# Fitting a nanobody to a Streptomyces effector-associated domain

This largely helical site poses a problem of mixed chemistry: a binder must cover exposed methionine, leucine and valine side chains while satisfying the acidic and polar groups beside them. The target is an effector-associated domain-containing protein from an unclassified Streptomyces.

Target sequence: MDDRDDDPSLRRGRGRPDHEWQRVVVQALTASPVLADRSARAMLVELVGDVLGRPVHLREQATVPLQFLELVRFCVREDGGLPALAHAVRTVAGDGLTADTVGEQVRKFLEAVAPGRAGER

Starting nanobody: EVQLVESGGGLVQPGGSLRLSCAASDYLFNFLAIGWYRQAPGKGREFVAAISRSSITSYADSVKGRFTISRDNSKNTVYLQMNSLRAEDTAVYYCAAPRRRRYDTYYWGQGTQVTVSS

Predicted starting complex, target first:
């Protein structure tokens, strides 16, 4: 009887910052008229890699929103990835709702998860 | 500091053509991609076209098939060839490039006026 799911506090408060902000970003990217174009999406991925200084390798996904989610999750895992994403979106899609939404969500997430951390590499 | 200088604007008849240039300083290392944007009087600035470091291109729907963006890295210059111009293309055209380490700021040119008289 090795069941470790008896802690009722594990379900409290763990979902919202990790899930809602990602959904908001993916929805904004999906709604962009510019990013409806396959070439624009390819440019977005290349630019993220250029800003990071390392290649971005993403598994191909069945739908455009899932492909954006894969990119967002890659950027969460990479040091500097989310700022690079926000920068790349504004470059490719221009000023407007998409870039503002992505930038705001990235800023809010980074402030929430590392308020006291010094900028490391 | 990076400077961008647009040129090639002017007055043209509907159906005519213009070629805009965006010349960048020697520090192209700070330009990961270069885009063209335009602003008509009383309106917000809108995306026109962009070209990546590897020459992947993207266009707004309103200009696809009429405008072509290209780059010549030996001259640190990006071009916007505008064909089949229409009155609604009248605007100030700006080139822009993203700034490093500041994901919400850009280097902007001073703009070049394009006027299509109907």
């Amino acid at each position: 009887m090795d069941d470790r799911d008896d802690d009722p506090s594990l379900r409290r408060g763990r979902g919202r910052p990790d899930h809602e902000w990602q959904r908001v970003v993916v929805q904004a990217l999906t709604a962009s008229p510019v990013l409806a174009d396959r070439s624009a999406r390819a440019m977005l991925v290349e630019l993220v890699g250029d800003v990071l200084g390392r290649p971005v390798h993403l598994r191909e996904q069945a739908t455009v929103p899932l492909q954006f989610l894969e990119l967002v999750r890659f950027c969460v895992r990479e040091d500097g990835g989310l700022p690079a994403l926000a920068h790349a979106v504004r470059t490719v899609a221009g000023d407007g709702l998409t870039a503002d939404t992505v930038g705001e969500q990235v800023r809010k997430f980074l402030e929430a998860v590392a308020p006291g951390r010094a900028g490391e590499r | 500091e990076v400077q961008l200088v647009e040129s090639g604007g002017g007055l043209v008849q509907p159906g005519g053509s213009l070629r805009l240039s965006c010349a960048a300083s020697d520090y192209l290392f700070n330009f990961l991609a270069i885009g063209w944007y335009r602003q008509a009087p009383g309106k917000g600035r809108e995306f026109v076209a962009a070209i990546s470091r590897s020459s992947i291109t993207s266009y707004a729907d309103s200009v696809k098939g009429r405008f072509t963006i290209s780059r010549d890295n030996s001259k640190n210059t990006v071009y916007l060839q505008m064909n089949s111009l229409r009155a609604e293309d009248t605007a100030v055209y700006y080139c822009a490039a993203p700034r490093r380490r500041r994901y919400d700021t850009y280097y902007w040119g001073q703009g070049t006026q394009v006027t299509v008289s109907s």

All structures and binding changes here come from a computational model assessing predicted interfaces, not from measurement. Numbering is sequential along each chain rather than by an antibody scheme. Replacements are always in the binder, and the starting nanobody is the first lead.

## Design 1

R99T, R102H and Y103R change three CDR3 residues that make backbone hydrogen bonds to target His87; Tyr103 also lies against target Pro83. The binder's predicted grip is thereby loosened. No reliable pose emerges, though arginine may be a poor substitute for a ring against proline.

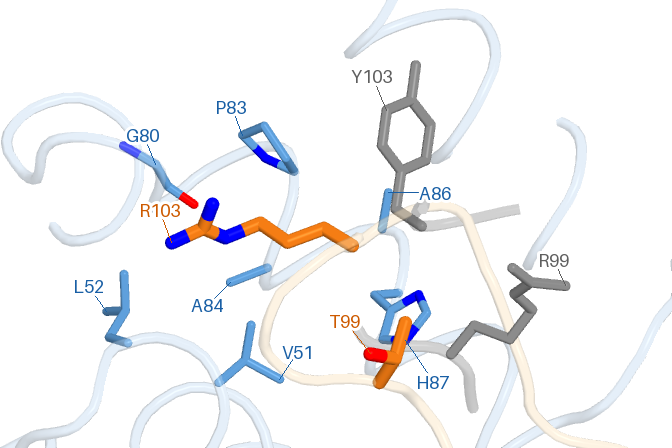
Y103R and R99T near target Pro83 and His87, with old side chains gray, new ones orange and target residues blue. Here and below, any dashes link polar atoms that lie close in one sampled model; the description keeps to bonds found in a majority of the models.

## Design 2

S52R replaces a CDR2 serine touching target Met43 and hydrogen-bonding to Glu46, while Y106P removes CDR3 hydrogen bonds to target Arg90 and Thr91. The model expects binding to fall. Placement is uncertain, but arginine may crowd the serine's space, and proline has no hydroxyl to offer.

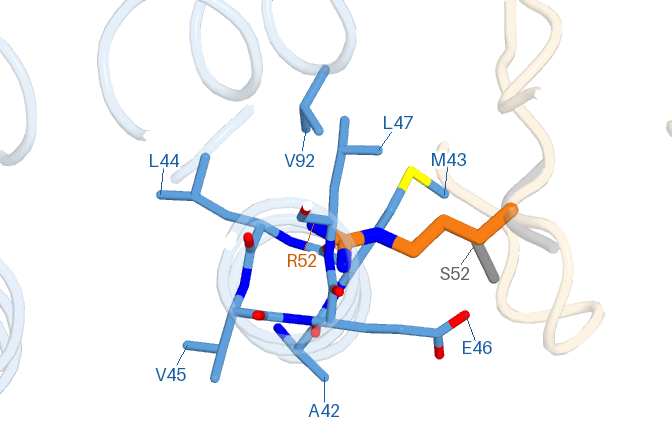
S52R overlaid on the lead's pose, near target Met43 and Glu46.

## Design 3

S52F changes the same serine. In CDR3, P98L replaces a proline against target His87 and Thr91, and T105Q a residue grazing His87. The predicted outcome for engagement is a loss. The model cannot settle the complex; phenylalanine may leave target Glu46 short of a donor.

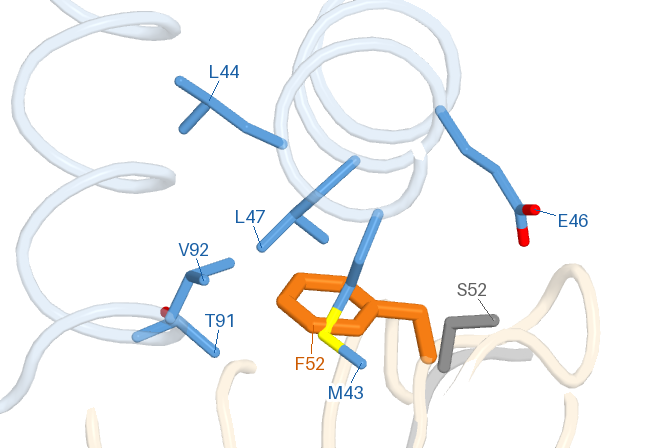
S52F overlaid on the lead's pose, near target Met43 and Glu46.

## Design 4

L32Y alters a CDR1 residue without steady contact. I56D and S58N alter CDR2, where Ile56 covers target Ser39, Ala42 and Met43, and Ser58 meets Ala40. Predicted binding is weaker than in the current lead. New contacts are unresolved, although Asp56 could repel target Glu46.

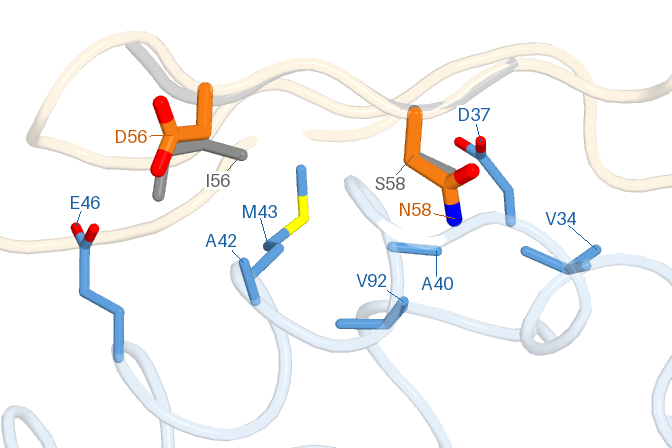
S58N and I56D overlaid on the lead's pose, near target Ala40, Met43 and Glu46.

## Design 5

I56N replaces that isoleucine beside target Met43, while R99G and R102G remove two arginines whose backbones bond to target His87. With these applied, binding is predicted to go up sharply, and this design becomes the current lead.

Asn56 still packs against target Ala42 and Met43 and adds a hydrogen bond to Glu46, suggesting that a neutral amide suits this boundary between nonpolar and acidic surface. The backbone of binder Thr57 now bonds to target Ser39 and Ala40, and binder Ser58 bonds to the backbone of target Val92. Neither glycine makes steady contact, and binder Tyr37, Pro98 and Tyr106 each lose an interaction with target Thr91. The interface seems to shift toward CDR2, but no replacement can be credited alone.

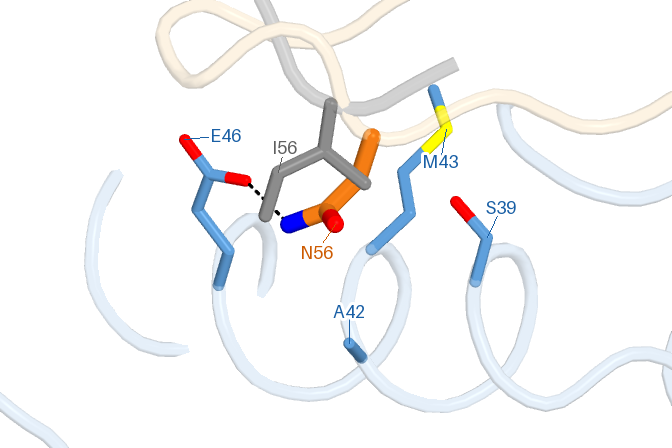
I56N with target Ser39, Ala42, Met43 and Glu46.

## Design 6

S58N changes the serine now nestled against target Ala40 and Val92. Y103K removes a ring contacting target Val51 and Pro83. Binding drops steeply, per the model, with no dependable pose. Asparagine may not fit the serine's niche, and lysine brings charge to a nonpolar patch.

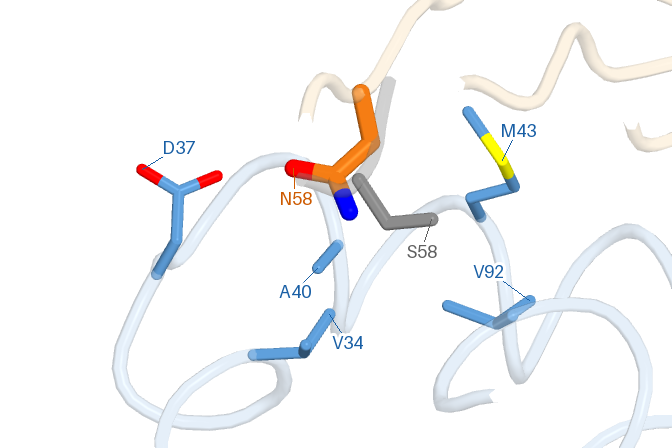
S58N near target Ala40 and Val92.

## Design 7

S54Y replaces a CDR2 serine bonded to target Glu46, S58Y the serine at target Val92, and Y106W the tyrosine bonded to target Thr91. The modelled grip is greatly loosened. The pose is unclear, but all three add bulk where a hydroxyl appears precisely placed.

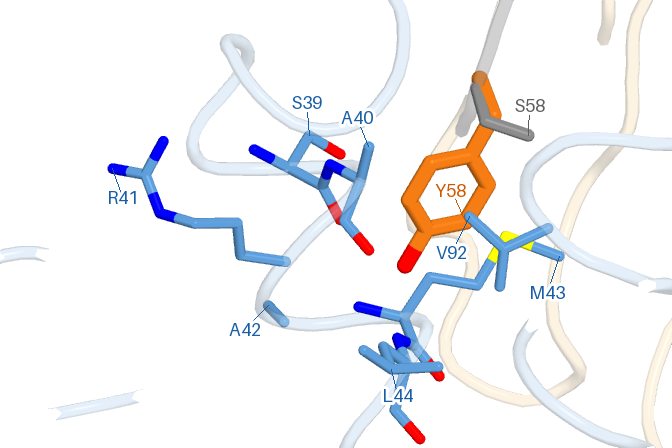
S58Y overlaid on the lead's pose, near target Ala40, Met43 and Val92.

## Design 8

Y59V changes a CDR2 residue brushing target Val34, and Y103L replaces the ring against target Val51 and Pro83. The model expects binding to hold about level, so the current lead stays. Val59 still brushes Val34, Leu103 only grazes target His87, and binder Lys64 loses its salt bridge to target Asp37. These thinner contacts do not explain the tie, which suggests that neither tyrosine is indispensable.

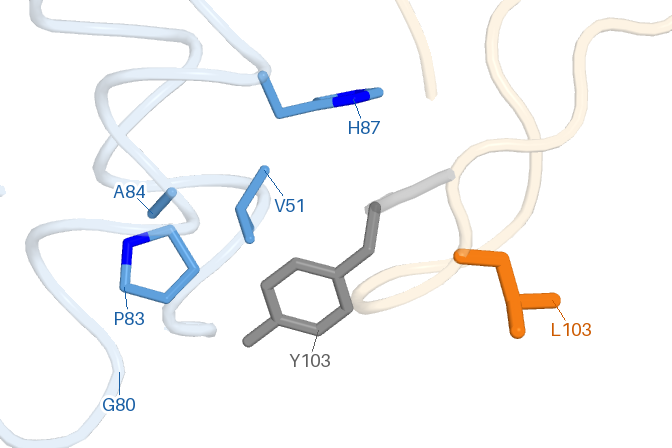
Y103L near target Val51, Pro83 and His87.

## Design 9

In CDR2, R53Y removes salt bridges to target Glu46 and Asp50, and T57S trims a residue whose backbone bonds to target Ser39 and Ala40. The predicted outcome is a large loss. No trustworthy complex results; the missing positive charge is a plausible cause, since serine keeps the same backbone groups.

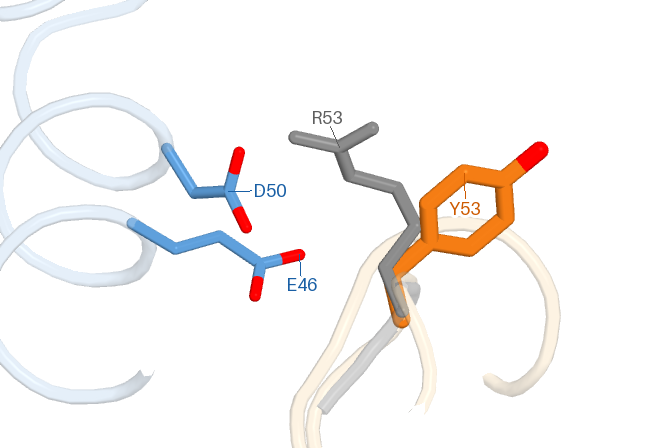
R53Y overlaid on the lead's pose, near target Glu46 and Asp50.

## Design 10

A33D replaces a CDR1 alanine resting on target Leu47, and G102L a glycine without steady contact. In this variant, predicted binding is much weaker than in the current lead. Its position is undetermined, but a carboxylate against leucine could be costly, as could restricting CDR3's flexibility.

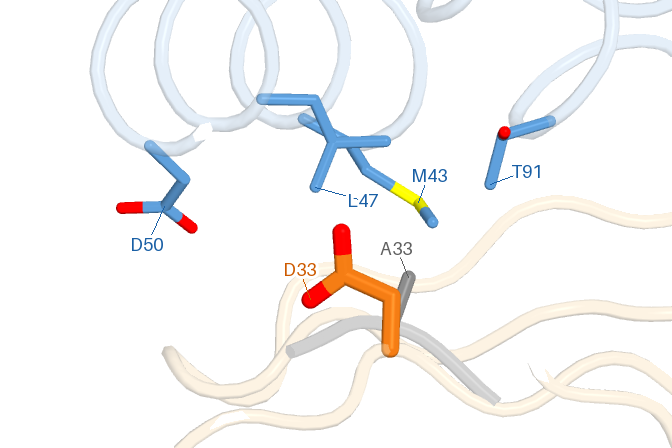
A33D overlaid on the lead's pose, near target Leu47 and Asp50.

## Design 11

S52N and S54Y replace two serines bonded to target Glu46, and S58A removes the hydroxyl bonded to the backbone of target Val92. If these are applied, binding is expected to go down sharply. The model finds no convincing pose, perhaps because three short hydrogen-bond donors change at once.

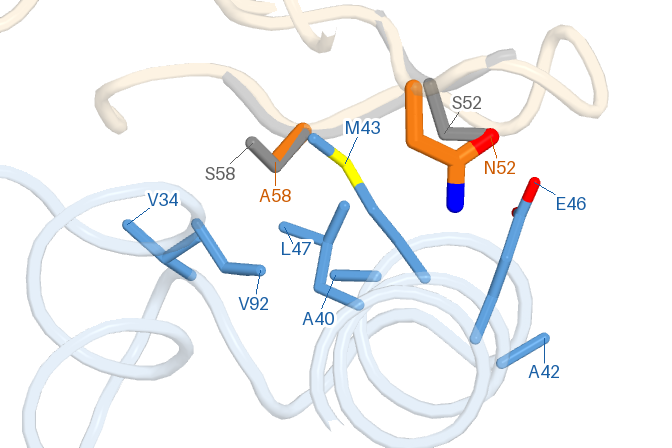
S52N and S58A overlaid on the lead's pose, near target Glu46 and Val92.

## Design 12

Y103R and Y106T remove the CDR3 rings that respectively meet target Val51 and Pro83, and target His87 and Thr91. Modelled binding drops far below the current lead's. The arrangement is uncertain, though threonine's hydroxyl probably cannot reach as far as tyrosine's, and arginine may mismatch the nonpolar surface.

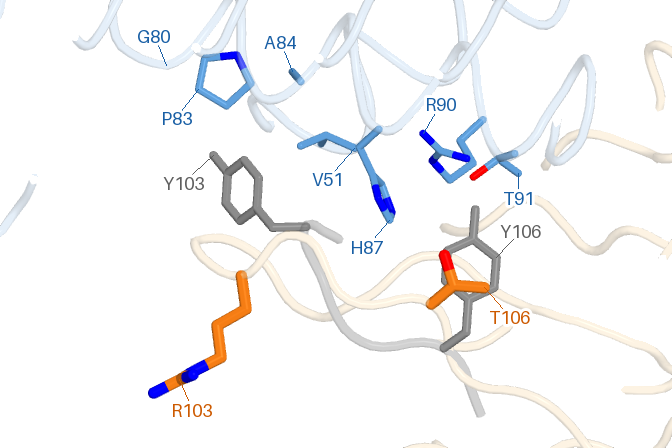
Y103R and Y106T near target Pro83, His87 and Thr91.

## Design 13

N56S shortens the amide bonded to target Glu46, R101I changes a CDR3 residue without steady contact, and Y106D replaces the ring at target His87 and Thr91. The predicted grip is loosened severely. Contacts cannot be assigned, but serine and aspartate may both fall short of the old partners.

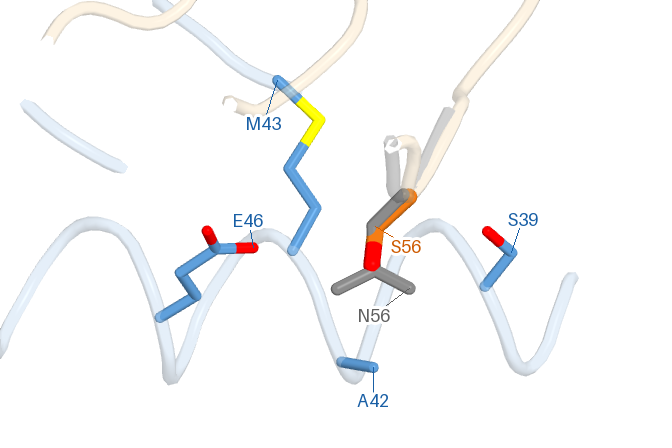
N56S overlaid on the lead's pose, near target Met43 and Glu46.

## Design 14

S52G and S54V remove two hydroxyls bonded to target Glu46, while G102E puts an acid at a position without steady contact. The model expects binding to fall a long way and offers no firm pose. Depriving Glu46 of two donors is a likely contributor.

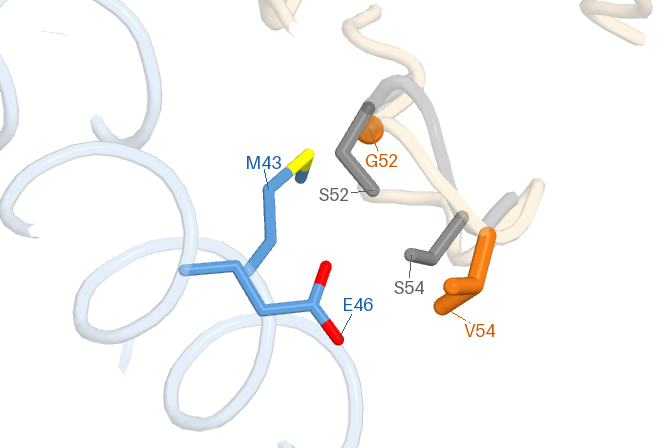
S52G and S54V near target Met43 and Glu46.

## Design 15

R53H replaces the arginine paired with target Glu46 and Asp50, and N56R the asparagine bonded to Glu46. The computed outcome is a heavy loss, without a credible pose. Histidine is shorter and mostly neutral, and an arginine three positions along apparently cannot compensate.

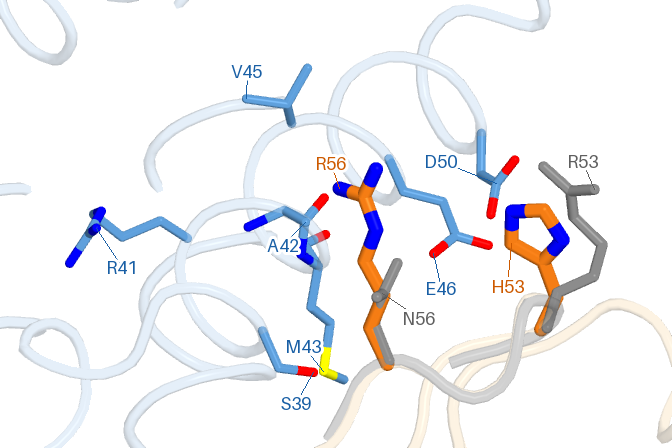
R53H and N56R overlaid on the lead's pose, near target Met43, Glu46 and Asp50.

## Design 16

I34T changes a CDR1 residue without steady contact, and P98A a CDR3 proline that now only skims target His87. Predicted binding is stronger than in the current lead, so both replacements carry forward.

Thr34 makes no steady contact, and Ala98 just grazes target Thr91. Elsewhere, binder Leu32 settles onto target Leu47 and Val51, and binder Thr57 adds a hydrogen bond to target Ser39. Binder Ala33 leaves Leu47, and binder Arg53 gives up its bridge to target Glu46. The benefit may therefore be indirect, with the loops reseating to cover nonpolar surface; the two replacements' shares are unknown.

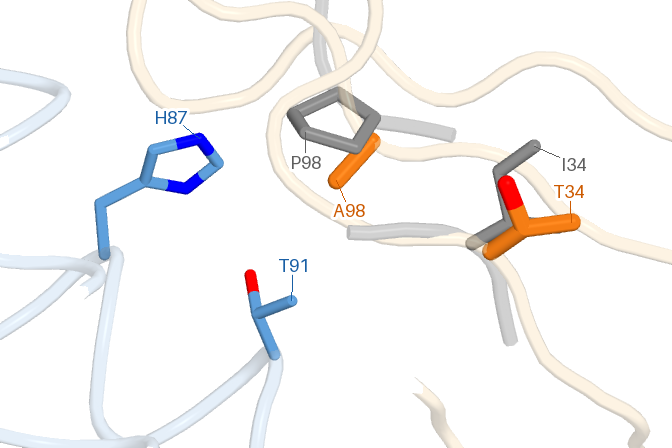
P98A and I34T with target His87 and Thr91.

## Design 17

S54A and N56S change two donors to target Glu46, while Y103N removes a ring now spanning target Val51, Pro83, Ala84 and His87. With these applied, predicted binding goes down steeply. The pose is unresolved, but both hydrogen bonding and nonpolar cover probably suffer.

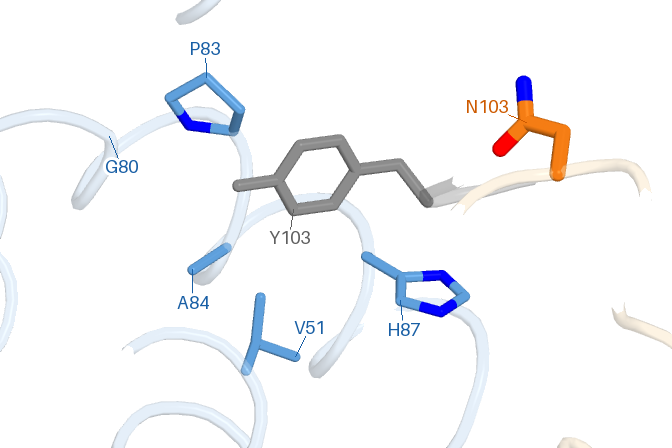
Y103N overlaid on the lead's pose, near target Val51, Pro83 and His87.

## Design 18

S58G removes the side chain bonded to the backbone of target Val92, and Y106F the hydroxyl bonded to target Thr91. Binding drops greatly, per the model, and no secure pose remains. Phenylalanine keeps the ring, so one or both hydroxyls may matter, though glycine could also loosen CDR2.

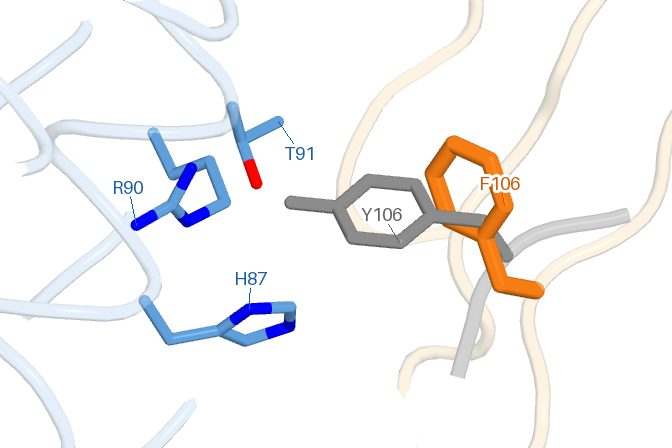
Y106F overlaid on the lead's pose, near target His87 and Thr91.

## The resulting binder

Design 16 is the best overall, carrying I34T, I56N, P98A, R99G and R102G. It is predicted to bind far better than the starting nanobody, with a confidently modelled interface.

Final sequence: EVQLVESGGGLVQPGGSLRLSCAASDYLFNFLATGWYRQAPGKGREFVAAISRSSNTSYADSVKGRFTISRDNSKNTVYLQMNSLRAEDTAVYYCAAAGRRGYDTYYWGQGTQVTVSS

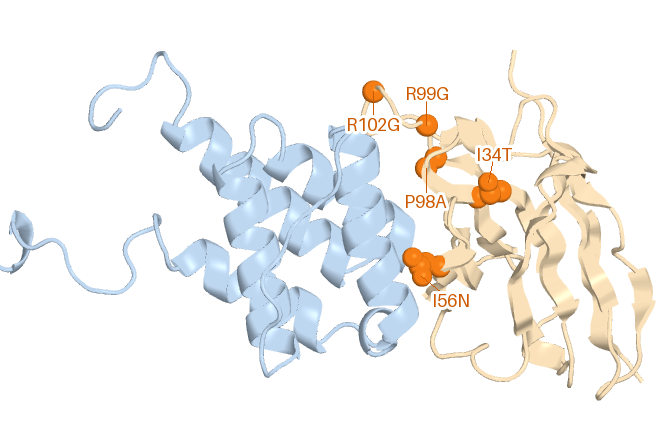
The final complex, with the target pale blue, the binder pale orange and changed side chains as orange spheres.

## What this target wants from a binder

Every design changes several residues, so preferences at single positions are inferences. The predictions favor compact, neutral donors around target Glu46, supplied by binder Ser52, Ser54 and Asn56, with binder Arg53 pairing with target Asp50. They also favor the backbone bonds from binder Thr57 to target Ser39 and Ala40, and hydroxyls on binder Ser58 and Tyr106 reaching target Val92 and Thr91, respectively.

Nonpolar cover completes the modelled interface: binder Leu32 on target Leu47 and Val51, framework Phe47 on target Val34 and Val92, and binder Tyr103 on target Pro83 and His87. Leucine at binder position 103 is tolerated in the one combination tried, and small residues at 98, 99 and 102 accompany the predicted gains.

The predictions argue against enlarging or stripping the CDR2 serines, replacing Arg53 or Tyr106, placing acids at binder positions 33 or 56, and putting a charged or small polar side chain at 103.